# Refining a nanobody against an HD domain protein

The target is an HD domain-containing protein from Thermotogota, possibly a single domain of it: MAYATLVKELRRLAKLNVTDERAAHIAGSEDYAYRLCAKHRLPFDPVLIGVLAHDLFRDWPVERLRSVAKRSGMDANPYLERAPILYHGIIAGLFLERWRGELRSRPEIVEAVTHHSTGYPFRSYIGKILFIADSLEETRDYPGVWELRQIADSDYEKGYIAVLEHKIAYFLEKKYLLLPETVAAWNAAVTGEVWKV

The starting binder is a nanobody (VHH): QVQLQESGGGLVQAGGSLRLSCAASGSIGEILWMGWYRQAPGKEREQVAGINSVGSTDYADSVKGRFTISRDNDTVYLQMNSLKPEDTAVYYCAADILYIDGGFGIKEYWGQGTQVTVSS

The predicted pose of the binder on its target:
Amino acid sequence: MAYATLVKELRRLAKLNVTDERAAHIAGSEDYAYRLCAKHRLPFDPVLIGVLAHDLFRDWPVERLRSVAKRSGMDANPYLERAPILYHGIIAGLFLERWRGELRSRPEIVEAVTHHSTGYPFRSYIGKILFIADSLEETRDYPGVWELRQIADSDYEKGYIAVLEHKIAYFLEKKYLLLPETVAAWNAAVTGEVWKV
Amino acid sequence: QVQLQESGGGLVQAGGSLRLSCAASGSIGEILWMGWYRQAPGKEREQVAGINSVGSTDYADSVKGRFTISRDNDTVYLQMNSLKPEDTAVYYCAADILYIDGGFGIKEYWGQGTQVTVSS
């Protein structure tokens, strides 16, 4: 297995930072991502790194996440002040980028983790699979999840679009902040073109 | 540099209670985990209890139901009830600390140890 040492370290790190409920979600995401990669004949190991890392800091209080972001040299972001939960993905991405040298040549894994909550105009299957698995893994029980799983199991690209649409519809219904990268992800998905954010 | 300072050890009769504490001081990063190990003469050091960065706890089977770990900021506590002579050991505080400056390093720290003696 590629990345065997990194995977062992990420599993240990998850135990140090997550609740039991978070650990169950991460395990469900791993299982779903594995099955999806197998079904579509996609390499799993890069996705596994993203799965293990994406929620490492999800259970930290917002003030701790904000403090770490500042000490890491992160630029001010007015959207994060309105949606502070998004710090967890961004910090996990920074952690992956800086912690291990072997990911220096794999920015698509860092990108997948950084934007796993909101979508992004991902150029790689890695971010799309992580986004799907995070949203559709076995512990999820929201209305419509079964139909989304059927779509993603059939065609992961269509599944990504369907999950993204579902999230955007929810944000619009609740009048939640819609990030520029989420809009860019949608526009890229429906046009087939790469959009910069 | 981080220092871990234990206190609260001592001599107690079987069935009694002790409360250990361990304060971290110095250049403290993000504490991922703090906990207690113990080592009796002639035996290997064993983990007794730990608490992670989000409050999840873990205990050795031999102390479940009798010991309780808790944490307040940079200090960890071990409440030890219903003590037995078998609990006699040097108790060591330990911590895993994440430093984000310069590359997200994780370092392990140990205290000097505090003696707990349980008389029969």

Residues are numbered sequentially along each chain, not by an antibody scheme. The site on the target is mostly helical. One stretch runs from R12 to D20 and includes loop residues V18 and T19. Another runs from F57 through loop residues D59 and W60 to R64, V68, R71 and S72. A third supplies L94, F95, R98 and W99.

Every structure and binding effect here is a model's prediction, and none has been measured. Each mutant is built on the best design so far, called the reference, and compared with it. Swaps are always in the binder.

## 1. L32→N/G103→N/F104→P

L32 in CDR1 rests against target L16 and W60. In CDR3, G103 grazes target R98 and W99, while F104 lies among target L94, F95, R98 and W99. Predicted binding deteriorates sharply versus the starting design.

The model cannot place this mutant reliably. Losing two hydrophobic side chains probably hurts, and proline may also distort the loop.

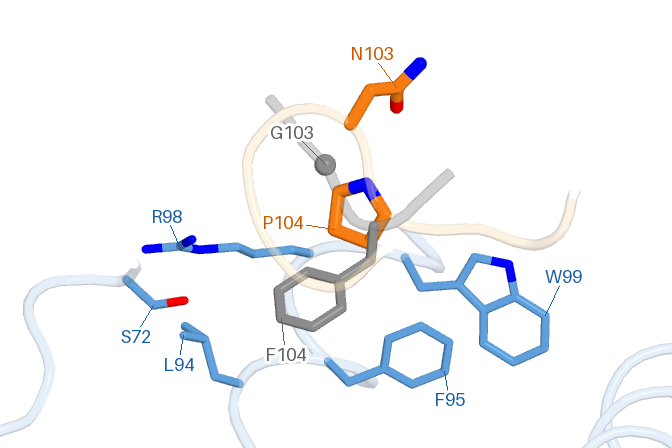
F104→P and G103→N near target L94, F95, R98 and W99, with old side chains gray, new ones orange and target residues blue. Dashes in these pictures mark polar contacts in a single prediction; the description keeps to bonds found in a majority of the models.

## 2. S53→G/S56→N

In CDR2, S53 hydrogen-bonds to target N17, W60 and the backbone of L16. S56 only brushes target V18, T19 and D20. My guess is that these swaps weaken binding.

Again the binding pose is uncertain. Glycine removes a hydroxyl and loosens the backbone at a well-connected position, making it the likelier cause.

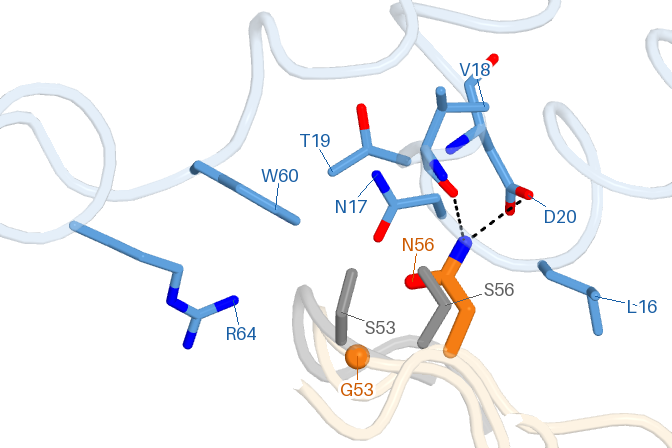
S53→G and S56→N beside target L16 through D20, W60 and R64.

## 3. W33→Y/D96→F/I100→V

W33 in CDR1 leans on target L16. In CDR3, D96 hardly reaches target R12 and L16, and I100 meets target V68 and R71. Modelled binding after these swaps is better than that of the reference, and this mutant takes its place.

Y33 and V100 keep their predecessors' partners, and F96 joins Y33 against target L16. Binder E108 gains a salt bridge to target R12, binder E30 reaches target R64 and binder L98 reaches target F57, although binder L32 loses target W60. An aromatic ring plausibly suits an exposed leucine better than a carboxylate does, but the three swaps share the credit.

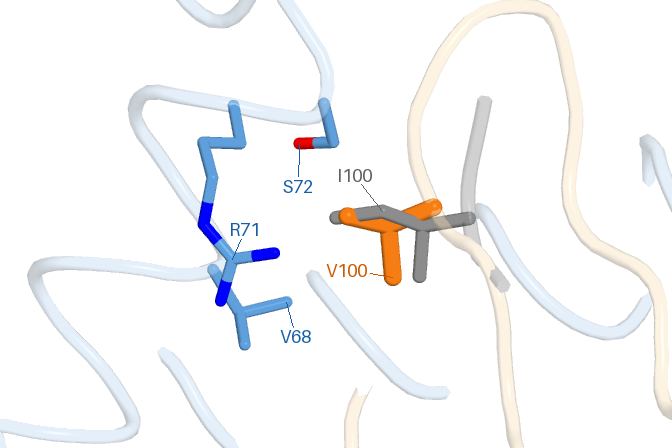
I100→V beside target V68, R71 and S72.

## 4. L32→Y/N52→M

L32 now sits loosely near target L13, L16, N17 and W60. N52 in CDR2 touches target L16 and hydrogen-bonds to the backbone of target K15 and V18. With these swaps, the binder is predicted to bind far less tightly.

Y32 contacts target L13 and N17, and M52 contacts target L16 and N17, but methionine's side chain cannot replace asparagine's hydrogen bonds. Binder S53 also loses its bond to target N17 and its backbone pairing with L16, while gaining a bond to R64. The added bulk seems a poor trade for this polar network.

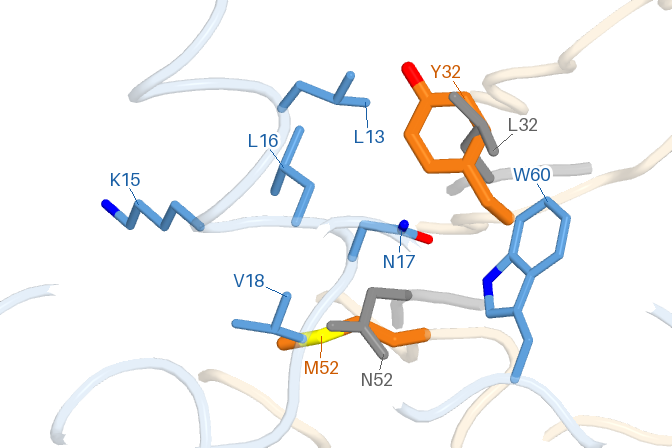
N52→M and L32→Y near target L13, K15 through V18 and W60.

## 5. S53→N/S56→K/G103→A

S53 bonds to target L16, N17, W60 and R64. S56 skims target V18 to D20, and G103 skims target R98. Predicted affinity for this mutant goes down.

K56 forms a salt bridge with target D20, and binder G102 bonds to target R98, while A103 has no lasting partner. N53 keeps the bond to target N17 and leans on W60, but drops the other hydrogen bonds. Those losses may outweigh the new charge pair.

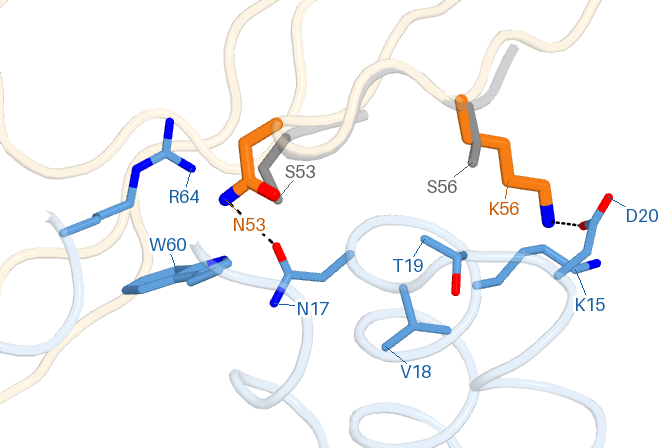
S53→N and S56→K near target N17 through D20, W60 and R64.

## 6. S53→G/V100→L

S53 holds the same hydrogen bonds, and V100 lies against target V68 and R71. Computed binding deteriorates versus the reference.

G53 retains backbone bonds to target L16 and R64 but loses those to N17 and W60. L100 keeps only target V68. Binder L32 gains target L13 and N17, while binder E30 leaves target R64 and binder F104 leaves target S72. Either the missing hydroxyl or the longer side chain could be responsible.

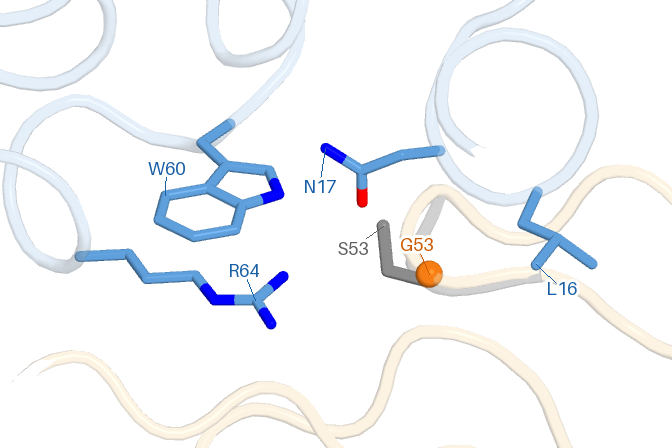
S53→G among target L16, N17, W60 and R64.

## 7. F104→W/E108→W

F104 nestles among target S72, I91, L94, F95, R98 and W99. E108 in CDR3 pairs with target R12. I expect these swaps to weaken binding.

W104 stays in the patch but loses target S72 and W99. W108 gives up the salt bridge for glancing contact with target R12 and L16. CDR2 shifts too, with binder N52 trading the backbone of target K15 for that of L16, and binder S53 losing its backbone pairing. The larger rings seem to fit less well, and a charge pair is gone.

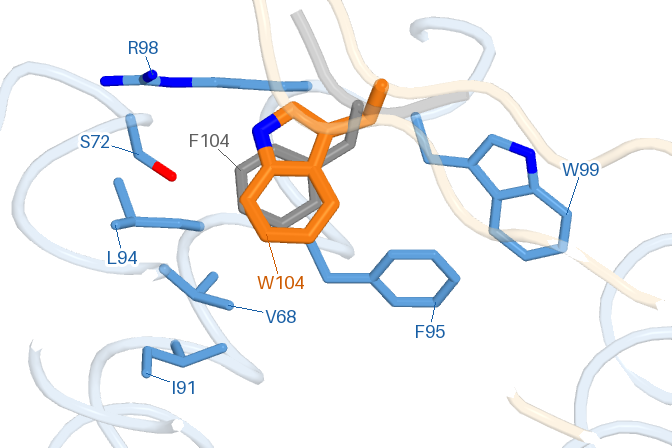
F104→W among target S72, I91, L94, F95, R98 and W99.

## 8. G105→R

G105 in CDR3 has no persistent contact with the target. Predicted binding after this swap is better than that of the reference, so R105 is carried forward.

The arginine has no persistent partner either, so contacts do not explain the gain. Replacing glycine might stiffen the loop beside binder F104.

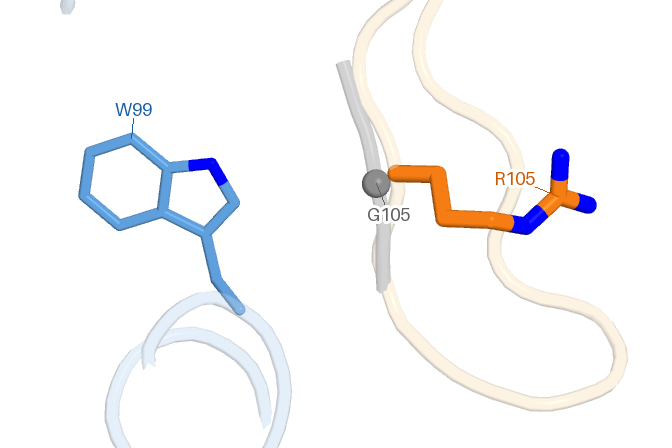
G105→R with target W99.

## 9. V100→S/K107→Y

V100 touches target V68 and R71, while K107 in CDR3 has no regular target partner. With these swaps, the modelled binder appears to bind more tightly, and it becomes the reference.

S100 only grazes target V68, R71 and S72, and Y107 makes no regular contact. Binder F104 now reaches target V68, while binder L98 leaves target F57. A smaller residue at 100 may let the phenylalanine settle in, although Y107 could also contribute.

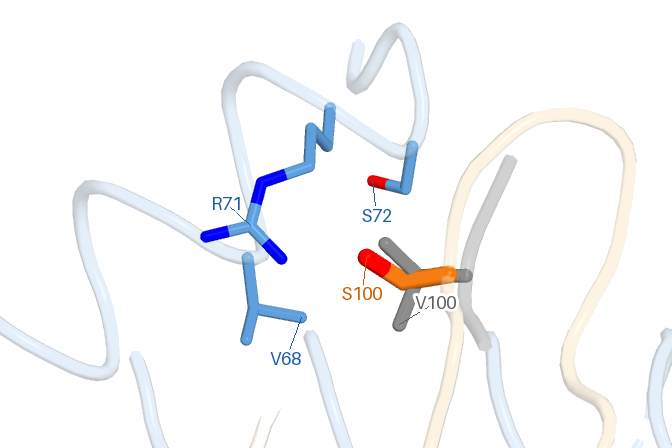
V100→S beside target V68, R71 and S72.

## 10. L32→V/S53→G

L32 is back against target L16 and W60, and S53 bonds to both, as well as to N17 and R64. Predicted affinity falls steeply.

V32 contacts target N17 instead, and G53 makes no hydrogen bonds to the target. Binder L98 picks up target W60, but binder F104 loses target W99. Shortening two residues that share partners probably loosens this part of the interface.

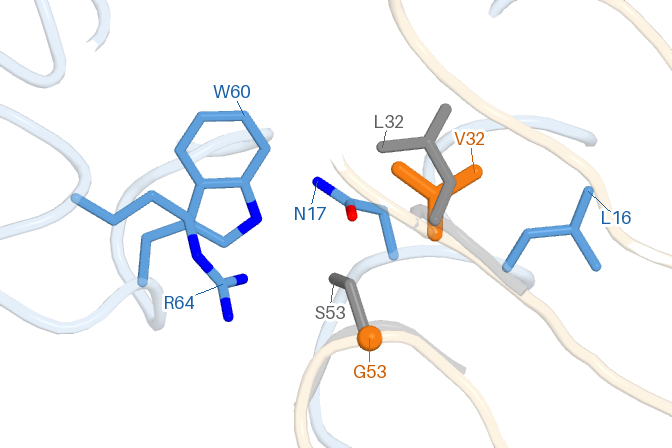
S53→G and L32→V near target L16, N17, W60 and R64.

## 11. S100→L

S100 lies just within reach of target V68, R71 and S72. Computed binding deteriorates greatly versus the reference.

L100 makes firmer contact with target V68 and R71, yet binder F104 loses target V68 and W99. This lone swap shows that leucine is unwelcome here, probably because it crowds the phenylalanine. A residue can improve its own contacts at the whole interface's expense.

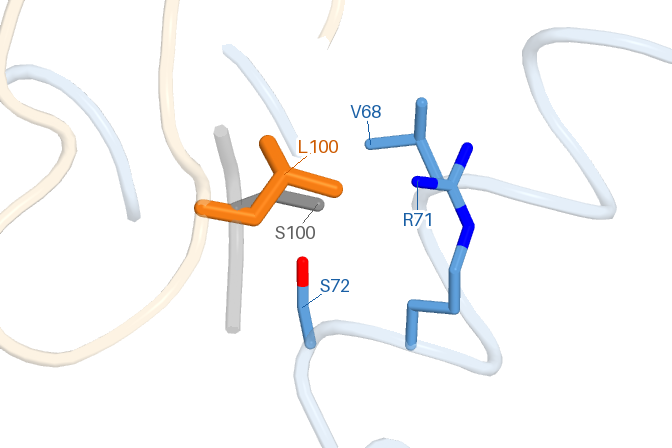
S100→L beside target V68, R71 and S72.

## 12. S53→G/F104→L

S53 bonds to target L16, N17, W60 and R64, and F104 spans target V68, S72, L94, F95, R98 and W99. My guess is that these swaps weaken binding severely.

G53 keeps only its backbone bond to target R64, and L104 reaches only target L94 and F95. Target W60 exchanges binder E30 and L32 for binder L98, and binder V54 loses target N17. Leucine seems too small to replace the ring, though the glycine probably adds to the loss.

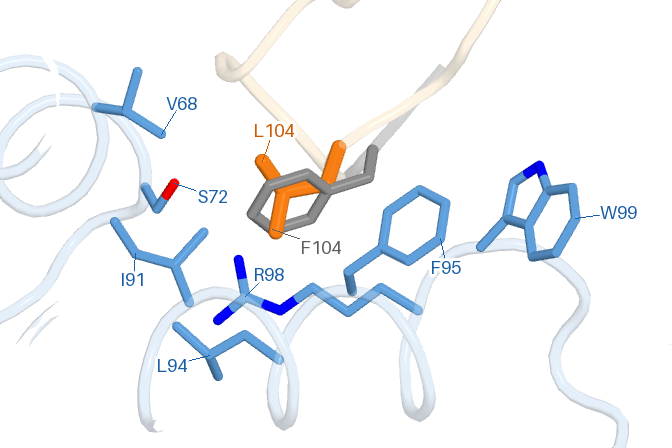
F104→L among target V68, S72, L94, F95, R98 and W99.

## 13. Y33→N

Y33 rests on target L16. Modelled binding after this swap is worse than that of the reference.

N33 still touches target L16, but binder F96 no longer does. The tyrosine ring may both cover the leucine and hold F96 in place, which a small polar side chain would struggle to do.

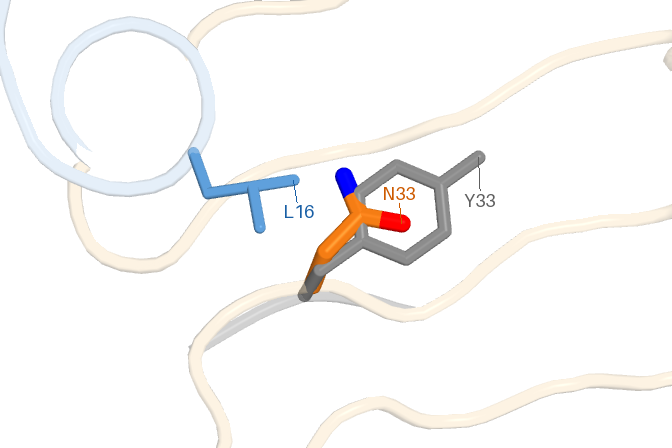
Y33→N beside target L16.

## 14. S56→Y/S100→D/I106→L

S56 lightly touches target V18 to D20, and S100 does the same with target V68, R71 and S72. I106 in CDR3 sits against target L13 and F95. With these swaps, the binder is expected to bind much less tightly.

Each new residue gains something: Y56 hydrogen-bonds to target D20, D100 forms a salt bridge with target R71, and L106 adds target W99. However, binder S53 loses hydrogen bonds to target L16 and R64, and binder E30 loses target W60. The new contacts may pull the binder out of its best alignment, but no single swap can be blamed.

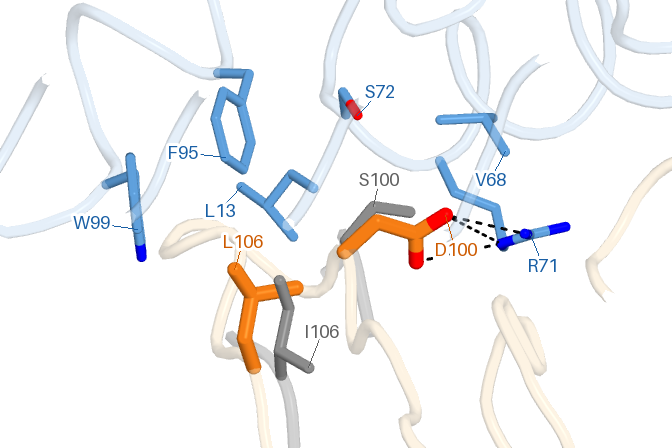
I106→L and S100→D near target L13, V68, R71, F95 and W99.

## 15. N52→W/I106→F

N52 bonds to the backbone of target K15 and V18 and touches L16, while I106 meets target L13 and F95. Predicted affinity drops a long way.

No dependable pose emerges. Tryptophan probably cannot fit where asparagine approaches the target backbone, and the larger F106 may add crowding.

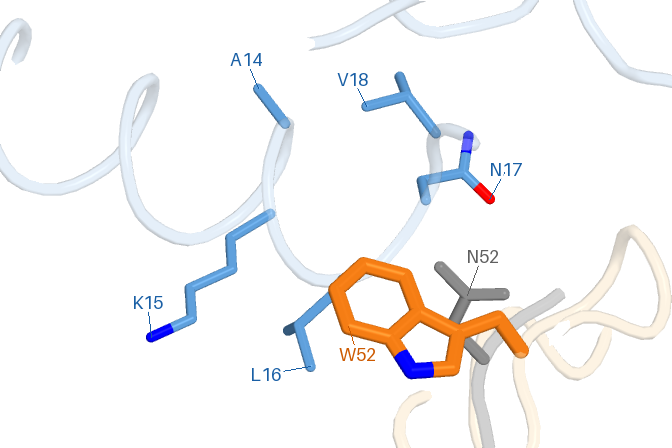
N52→W beside target A14 through V18.

## 16. S53→Q

S53 links to target L16, N17, W60 and R64 through hydrogen bonds. Predicted binding deteriorates drastically versus the reference.

Q53 lies against target W60 and R64 and bonds to R64, but the other hydrogen bonds vanish. Binder N52 loses target K15, binder V54 loses target N17, and binder F104 loses target W99. Being polar is apparently not enough, since this position seems to need serine's short reach.

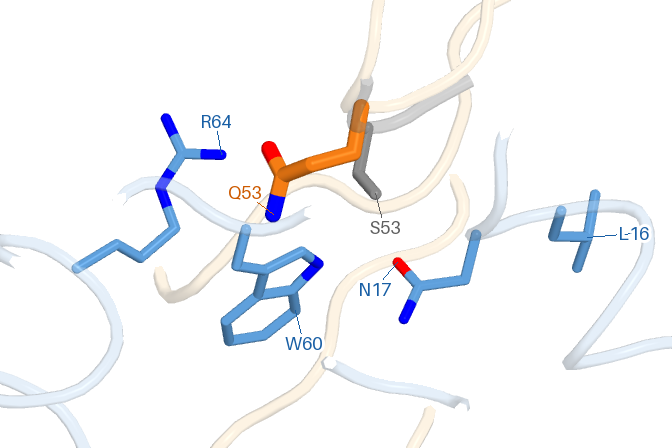
S53→Q among target L16, N17, W60 and R64.

## The final design

The best design is mutant 9, which carries W33→Y, D96→F, I100→S, G105→R and K107→Y relative to the start. It is predicted to bind far better than the starting design, and its interface is modelled with confidence.

Its sequence is: QVQLQESGGGLVQAGGSLRLSCAASGSIGEILYMGWYRQAPGKEREQVAGINSVGSTDYADSVKGRFTISRDNDTVYLQMNSLKPEDTAVYYCAAFILYSDGGFRIYEYWGQGTQVTVSS

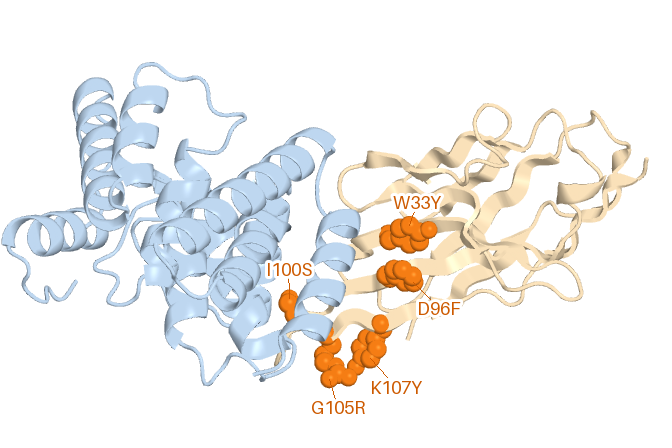
The final complex, with the target pale blue, the binder pale orange and the changed side chains as orange spheres.

## What this target wants

The predictions favor a compact, polar CDR2. Binder N52 bonds to the backbone of target K15 and V18, binder S53 bonds to target L16, N17, W60 and R64, and binder V54 lies against target N17 to T19 and D59. Every mutant altering 52 or 53 fares worse, although only S53→Q is tested alone.

They also favor hydrophobic cover at two places. Target L16 is surrounded by binder L32 and the aromatic Y33 and F96. Binder F104 spans the patch from target V68 to W99, and binder I106 meets target L13 and F95. A small residue at binder position 100 appears to leave F104 room. In the modelled complex, acidic binder residues meet target arginines, E30 pairing with R64 and R71, and E108 with R12. Binder R105 helps for reasons the contacts do not show.

The predictions argue against bulk at binder positions 52, 53 and 100, glycine at 53, a small polar residue at 33, and replacing L32 or F104. They also discourage adding contacts at the edge of the site when those come with the loss of CDR2 hydrogen bonds or a poorer fit for F104.